Shaping a minibinder against a LytR C-terminal domain protein

The starting design is a helical minibinder of 84 residues that sits against its target, a bacterial LytR C-terminal domain-containing protein, mainly through its second and fourth helices and its tail. Every structure and every effect on binding described here is predicted by computer, not measured.

Target sequence: MSGFLIRAERKPDVNHAFAIPPVQGRLIVEVLNGTGRQGVARAATRMLRSHGVDVVFLGNADSAEGITRVIVRRGDPERARTVAGVLGAGKIVVLSDTFRRVDVSVILGKDFRPKLGIHP

Starting design: MSRDEKLLEALAELLEEIPKNPEKMADRIFNVVYHLLHQENKEVRKEVKKLLKKAKKKYKEPKIRKFIKWLIKMVKNFKGEEDV

Here is the predicted structure of the unmutated complex.
């Protein structure tokens, strides 16, 4: 059971508070290619960046995926809906992670169509 | 001390503290790295890489190493010269 605790303190290192500005106003995303095809994460990233999304990392997913997933790692799930809307695909899943400190992770699956229709 | 220098110092301190509270430190470390990278300064980016590589050598815990490796990849690929 986590420390709900009690918290009290976890004194966040007060000495660091003034030196660490929050990351605000940006939708921060990573894109992982689970399709088995080269260049797909780059295409998705281009779509996302053209809509103001800050894609900070592209990589390969650990395994092949049939269905694209748009995973909320932190913050408002509405951000995942925005990402899925831009991509035209993606099942929204809420799954926080200790060390994936983006707002949203996109794991592209074989259902993703990089050249989506021109009309939303 | 300049803002970049303050942030680099904070990064170094946070990396030393990461085993004490990995979840909180991960958030803070990411935020600092994110801001340092968005300064778009080659020397700052170089210093960030140095600190992360030093931390990678220091820590053996798999989750901490995976996080640091992920950060190093983010620093190397910042603003998208990706191979995927």
């Amino acid at each position: 059971m986590s420390g709900f605790l009690i918290r009290a303190e976890r004194k966040p290192d007060v000495n660091h508070a003034f030196a660490i500005p929050p990351v605000q106003g940006r939708l921060i995303v990573e894109v992982l290619n689970g399709t088995g095809r080269q260049g797909v994460a780059r295409a998705a990233t281009r779509m996302l960046r053209s809509h103001g999304v800050d894609v900070v990392f592209l990589g390969n997913a650990d395994s092949a995926e049939g269905i694209t997933r748009v995973i909320v790692r932190r913050g408002d799930p509405e951000r995942a809906r925005t990402v899925a809307g831009v991509l035209g695909a993606g099942k929204i899943v809420v799954l926080s992670d200790t060390f994936r400190r983006v707002d949203v992770s996109v794991i592209l699956g074989k259902d993703f169509r990089p050249k989506l229709g021109i009309h939303p | 001390m300049s803002r970049d220098e303050k942030l680099l110092e904070a990064l170094a301190e946070l990396l030393e503290e990461i085993p004490k509270n990995p979840e909180k430190m991960a958030d803070r470390i990411f935020n600092v790295v994110y801001h340092l990278l968005h300064q778009e300064n080659k020397e700052v980016r170089k210093e960030v890489k140095k600190l992360l590589k030093k931390a990678k050598k220091k820590y053996k815990e798999p989750k901490i190493r995976k996080f640091i490796k992920w950060l190093i990849k983010m620093v190397k690929n910042f603003k998208g010269e990706e191979d995927v």

On the binder's second helix, Asp27 pairs with target Arg74 and Arg101, Phe30 and Tyr34 rest on target Ile28, and His35 hydrogen bonds to the backbone of target Pro21 and Pro22. On the fourth helix, Phe67 meets target Phe99, Trp70 hydrogen bonds to target Glu30, and Lys73 lies against target Phe57. The tail ends in Val84, which bonds backbone to backbone with target Arg42. Each candidate is made from, and compared with, the baseline, meaning the best design so far.

Asparagine in place of Asp27, on the second helix, seems to diminish predicted affinity. Asparagine has nearly the shape of aspartate but no charge, so it cannot keep the salt bridges to target Arg74 and Arg101. Lost attraction is a reasonable inference, although the candidate cannot be placed reliably on the target.

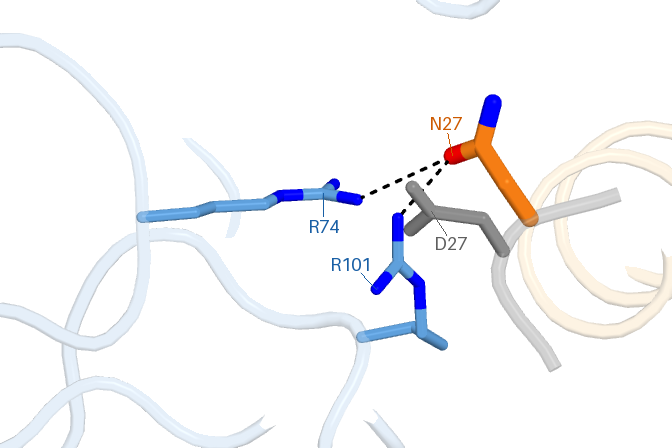
Asparagine (orange) in place of binder Asp27 (gray), with target Arg74 and Arg101 (blue). Only one of the repeated predictions is pictured each time, with dashes for its possible hydrogen bonds; the text follows the consensus of the predictions, so the two can differ.

Versus the baseline, a candidate with glutamine in place of Phe30 is predicted to bind far worse. The original ring lies against target Ile28 and Arg101. Glutamine is polar and flexible, probably a poor substitute for that broad hydrophobic face, but its own contacts are too uncertain to describe.

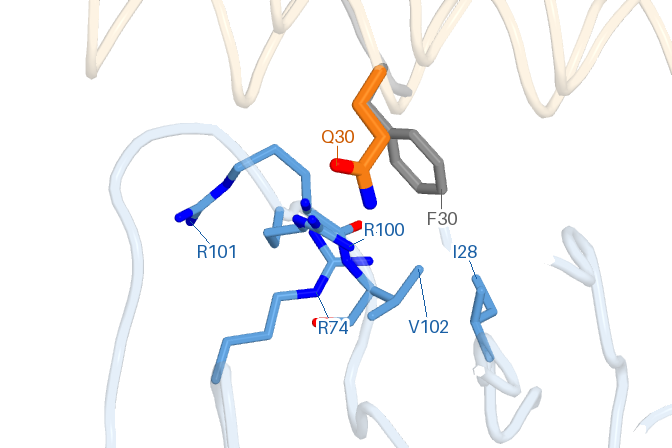
Glutamine in place of binder Phe30, overlaid on the earlier pose, with target Ile28, Arg74, Arg100, Arg101 and Val102.

Histidine in place of Glu23, early in the second helix, is likely a setback for computed binding. Both side chains touch target Thr98, and binder Trp70 even gains a contact with target Arg100, so the contacts do not explain the loss. Removing a negative charge near an arginine-bearing loop may play a part.

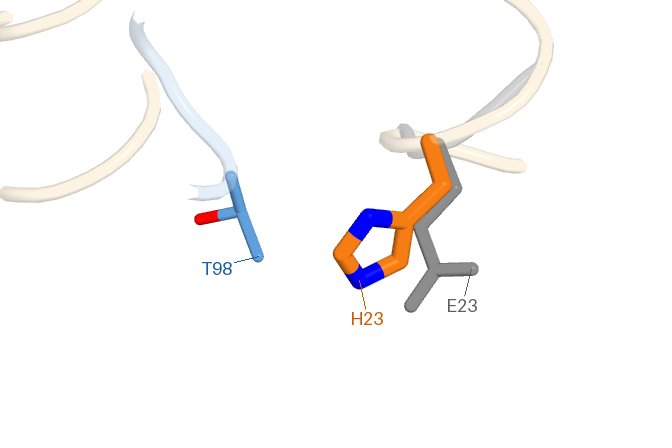
Histidine in place of binder Glu23 beside target Thr98, with the old binder overlaid on the new pose.

Lysine in place of Glu17, together with tyrosine in place of Phe67, seems to enhance predicted affinity. Position 17, on the first helix, has no lasting contact with the target in either form. At position 67, phenylalanine meets only target Phe99, whereas tyrosine also lies against target Arg100 and Arg101 and hydrogen bonds to the Arg100 backbone. Nearby contacts shift, and binder Asp27 loses its salt bridge to target Arg101. The added hydroxyl is an appealing explanation, but neither swap is tested alone. Both enter the baseline.

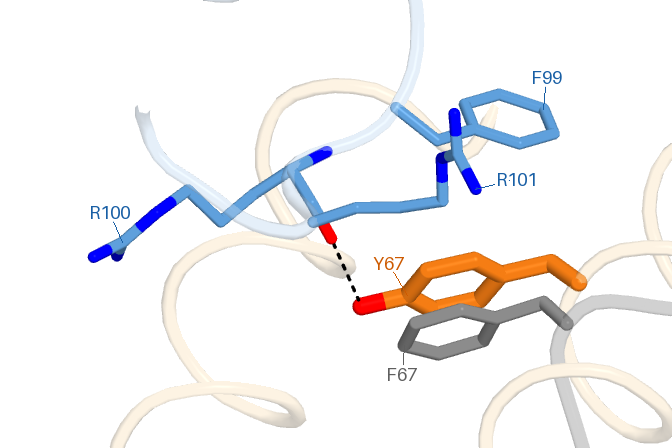
Tyrosine in place of binder Phe67, with target Phe99, Arg100 and Arg101.

Against this new baseline, leucine in place of both Ala10 and Phe30 gives far worse modelled binding. Leu10, on the first helix, reaches target Val14, where alanine has no regular partner. Leu30 keeps target Arg101 and finds target Phe57, but gives up target Ile28 and Arg100. The smaller side chain may fill the ring's space poorly, though the two swaps cannot be judged separately.

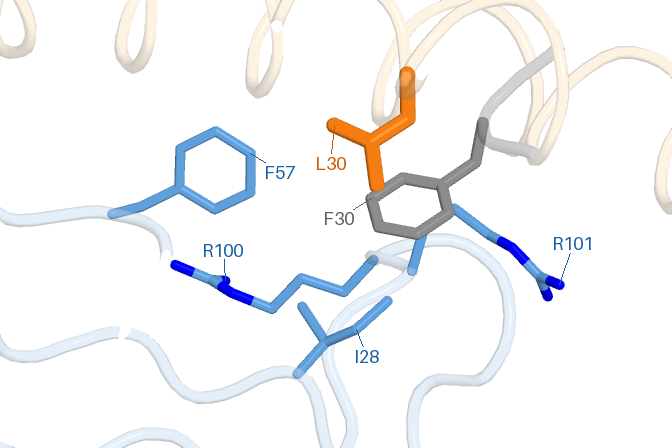
Leucine in place of binder Phe30, with target Ile28, Phe57, Arg100 and Arg101.

Proline in place of Tyr34 is likely a major setback for predicted binding. The tyrosine covers target Val23 and Ile28 and hydrogen bonds to target Asp54. Proline offers neither the reach nor the hydroxyl, and it lacks the backbone hydrogen that a helix needs. No dependable pose emerges, so lost contacts and a distorted second helix both remain possible causes.

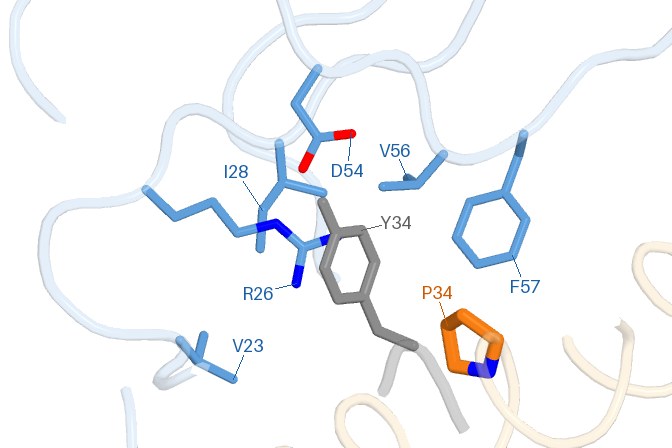
Proline in place of binder Tyr34, with target residues including Val23, Ile28 and Asp54.

Leucine in place of Pro22 seems to lower computed affinity. Either residue rests on target Phe99, but far away the binder's tail loosens: Phe78 leaves target Val56, and Asp83 leaves target Gln38 and Arg42. Proline is often comfortable at the start of a helix, as here, and its rigidity may help set the binder's position. The local contacts alone give no reason.

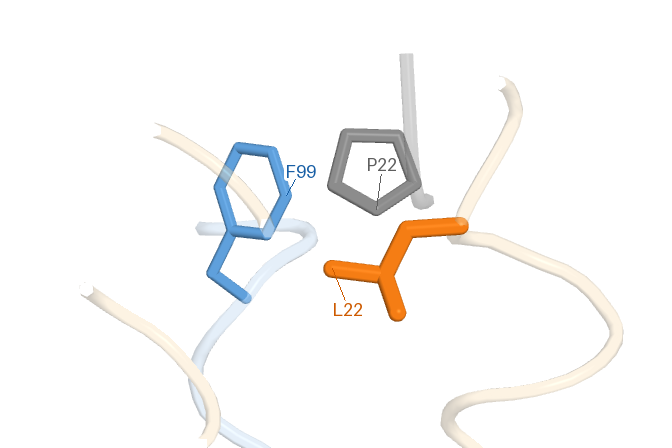
Leucine in place of binder Pro22, beside target Phe99.

Compared with the baseline, a candidate with aspartate in place of Asn77, on the fourth helix, is expected to bind far worse. Asparagine sits against target Phe57, while aspartate only grazes target Phe57 and Leu58. Hydrogen bonds from binder Asn31 to target Arg100 and from binder His38 to target Asp54 also disappear. A charged group is costly to pull out of water, which may make it unwelcome on this hydrophobic patch.

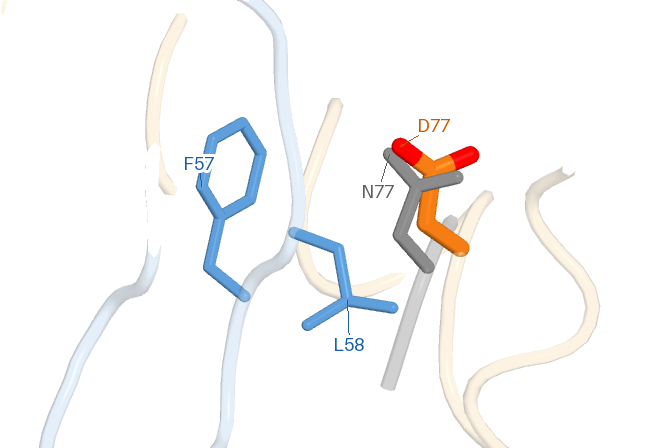
Aspartate in place of binder Asn77, with target Phe57 and Leu58.

Alanine in place of Val75, also on the fourth helix, is likely an improvement in predicted binding. Neither residue keeps in touch with the target, and the tail actually sheds packing against target Arg42 and Asn60, so the contacts do not account for the gain. Alanine favors helices more than branched valine does, and it may steady the binder itself. Ala75 joins the baseline.

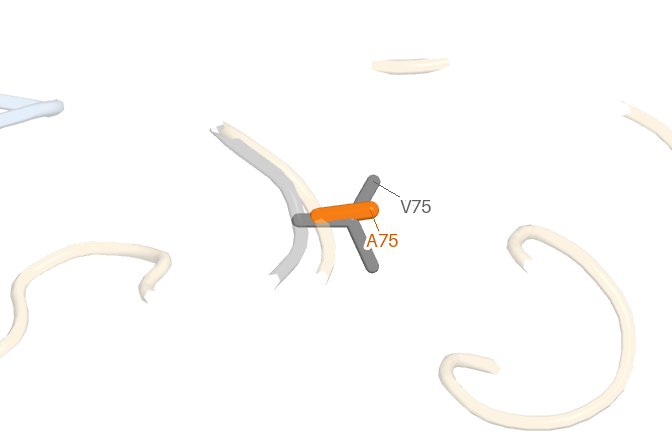
Alanine in place of binder Val75, with no target residue near enough to draw.

Leucine in place of Tyr67, with valine in place of Glu81, seems to diminish modelled affinity sharply. Leu67 retains target Phe99 but loses target Arg100 and Arg101, including the backbone hydrogen bond. In the tail, Glu81 forms a salt bridge with target Arg49, whereas Val81 finds no stable partner. Each swap removes a polar interaction, and either or both could be responsible.

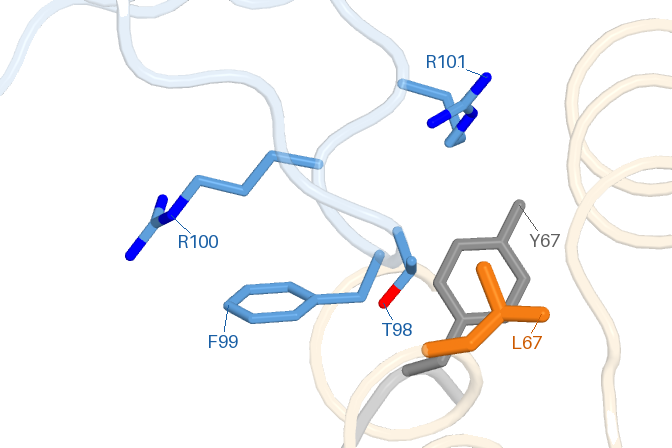
Leucine in place of binder Tyr67, with target Thr98, Phe99, Arg100 and Arg101.

Versus the baseline, a candidate with methionine in place of both Trp70 and Val84 is predicted to bind far worse. Trp70 hydrogen bonds to target Glu30 and leans on target Arg101 and Val102. Val84 nestles against target Ala41, Leu58 and Gly59, with backbone hydrogen bonds to the target stretch from Gly39 to Arg42. A methionine side chain cannot donate tryptophan's hydrogen bond and may be too long for valine's niche, but without a trustworthy pose or separate swaps the cause stays open.

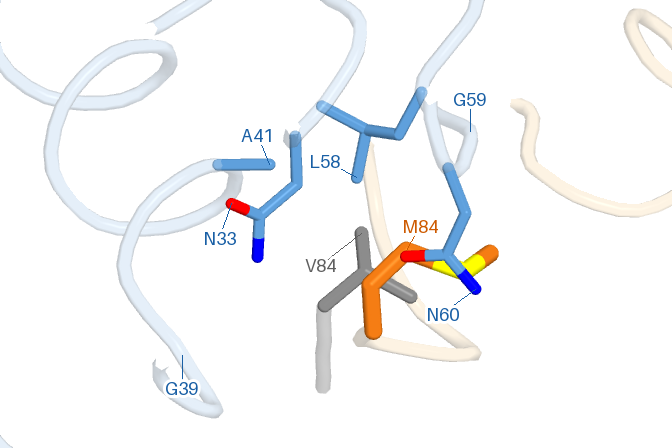
Methionine in place of binder Val84, with target residues including Gly39, Ala41, Leu58 and Gly59.

Glutamate in place of Ala26, combined with methionine in place of Lys63, is likely a large setback for computed binding. Both original residues touch target Phe99, from the second and fourth helices respectively. Met63 still does, but Glu26 loses that ring and only brushes target Arg101. A small nonpolar residue may suit position 26 better, although losing the lysine could also matter.

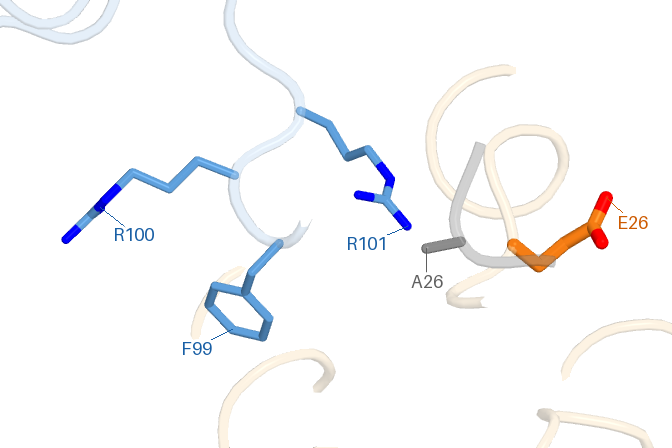
Glutamate in place of binder Ala26, with target Phe99, Arg100 and Arg101.

Arginine in place of Glu13, on the first helix, seems to raise predicted affinity. Glutamate makes no persistent target contact, while arginine reaches target Phe18. Its long chain and flat, positively charged tip suit an aromatic ring, which plausibly explains the gain. Arg13 is carried into the baseline.

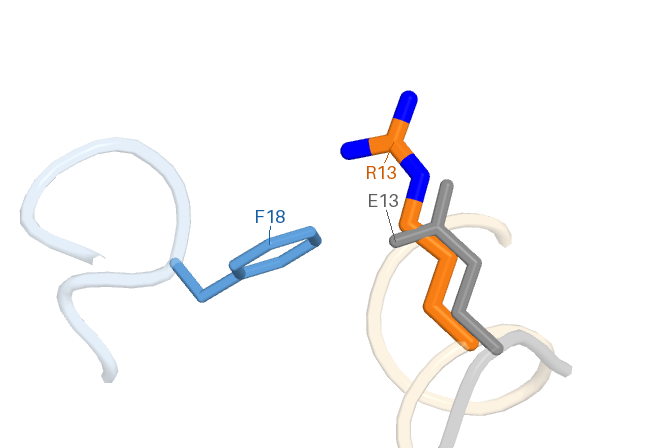
Arginine in place of binder Glu13, beside target Phe18.

Relative to that baseline, a candidate with arginine in place of Lys24 is expected to bind about equally well. This second-helix position keeps its positive charge and holds no regular contact with the target either way. The baseline retains lysine.

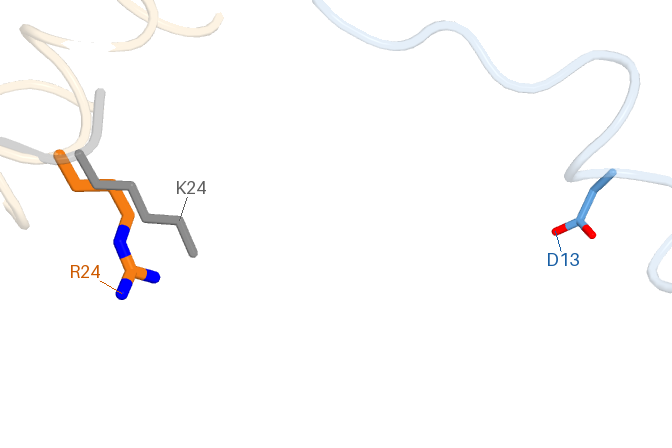
Arginine in place of binder Lys24, with target Asp13.

Isoleucine in place of Lys73 is likely a severe setback for modelled binding. Both lie against target Phe57, but the surroundings change. Binder Tyr34 leaves target Val56, and binder Lys79 loses its backbone hydrogen bond to that same valine and comes near the positive charge of target Arg26. Perhaps branched isoleucine cannot lie along the ring as flexible lysine does, and so displaces its neighbors.

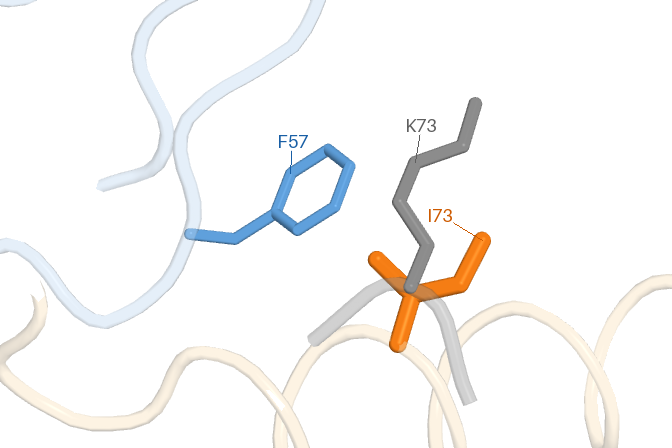
Isoleucine in place of binder Lys73, beside target Phe57.

Arginine in place of Phe30 seems to weaken predicted affinity greatly. It still touches target Arg101 and adds a hydrogen bond to that residue's backbone, but it loses target Ile28 and Arg100 and brings a positive charge close to target Arg74. Binder Asp27 and Asn31 also lose their polar links to target Arg100. Repulsion probably adds to the cost of removing the ring, a loss shared with the glutamine and leucine candidates.

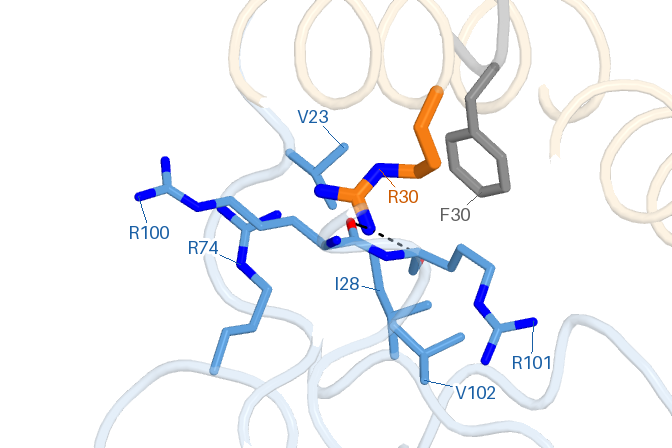
Arginine in place of binder Phe30, with target residues including Ile28, Arg74, Arg100 and Arg101.

The best design overall has arginine in place of Glu13, lysine in place of Glu17, tyrosine in place of Phe67 and alanine in place of Val75. It is predicted to bind far better than the starting design, and its interface is modelled with confidence.

Final design: MSRDEKLLEALARLLEKIPKNPEKMADRIFNVVYHLLHQENKEVRKEVKKLLKKAKKKYKEPKIRKYIKWLIKMAKNFKGEEDV

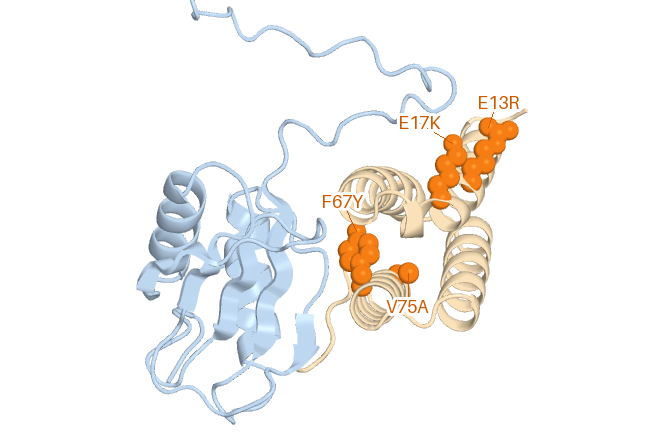
The whole final complex, with the target pale blue, the binder pale orange and the side chains that differ from the start as orange spheres.

The predictions favor an aromatic center on the binder: Phe30 against target Ile28, Arg100 and Arg101, and rings that both pack and hydrogen bond at Tyr34 and Trp70. Tyr67 fits the same pattern, though it and Trp70 are tested only in paired swaps. Around this center, the favored design sets acids opposite target arginines, with the clearest support for Asp27 and shared evidence for Glu81. It also has Arg13 reaching target Phe18, flexible Lys73 and neutral Asn77 on target Phe57, and a tail whose backbone bonds to the target through Lys79 and Val84.

Elsewhere on the binder, the predictions favor keeping Pro22, Glu23 and probably a small Ala26 beside target Thr98 and Phe99, with helix-friendly Ala75 away from the interface. They argue against removing the central rings, neutralizing Asp27, putting proline in the middle of the second helix, bringing positive charge up to target Arg74, or presenting target Phe57 with isoleucine at binder position 73 or aspartate at binder position 77.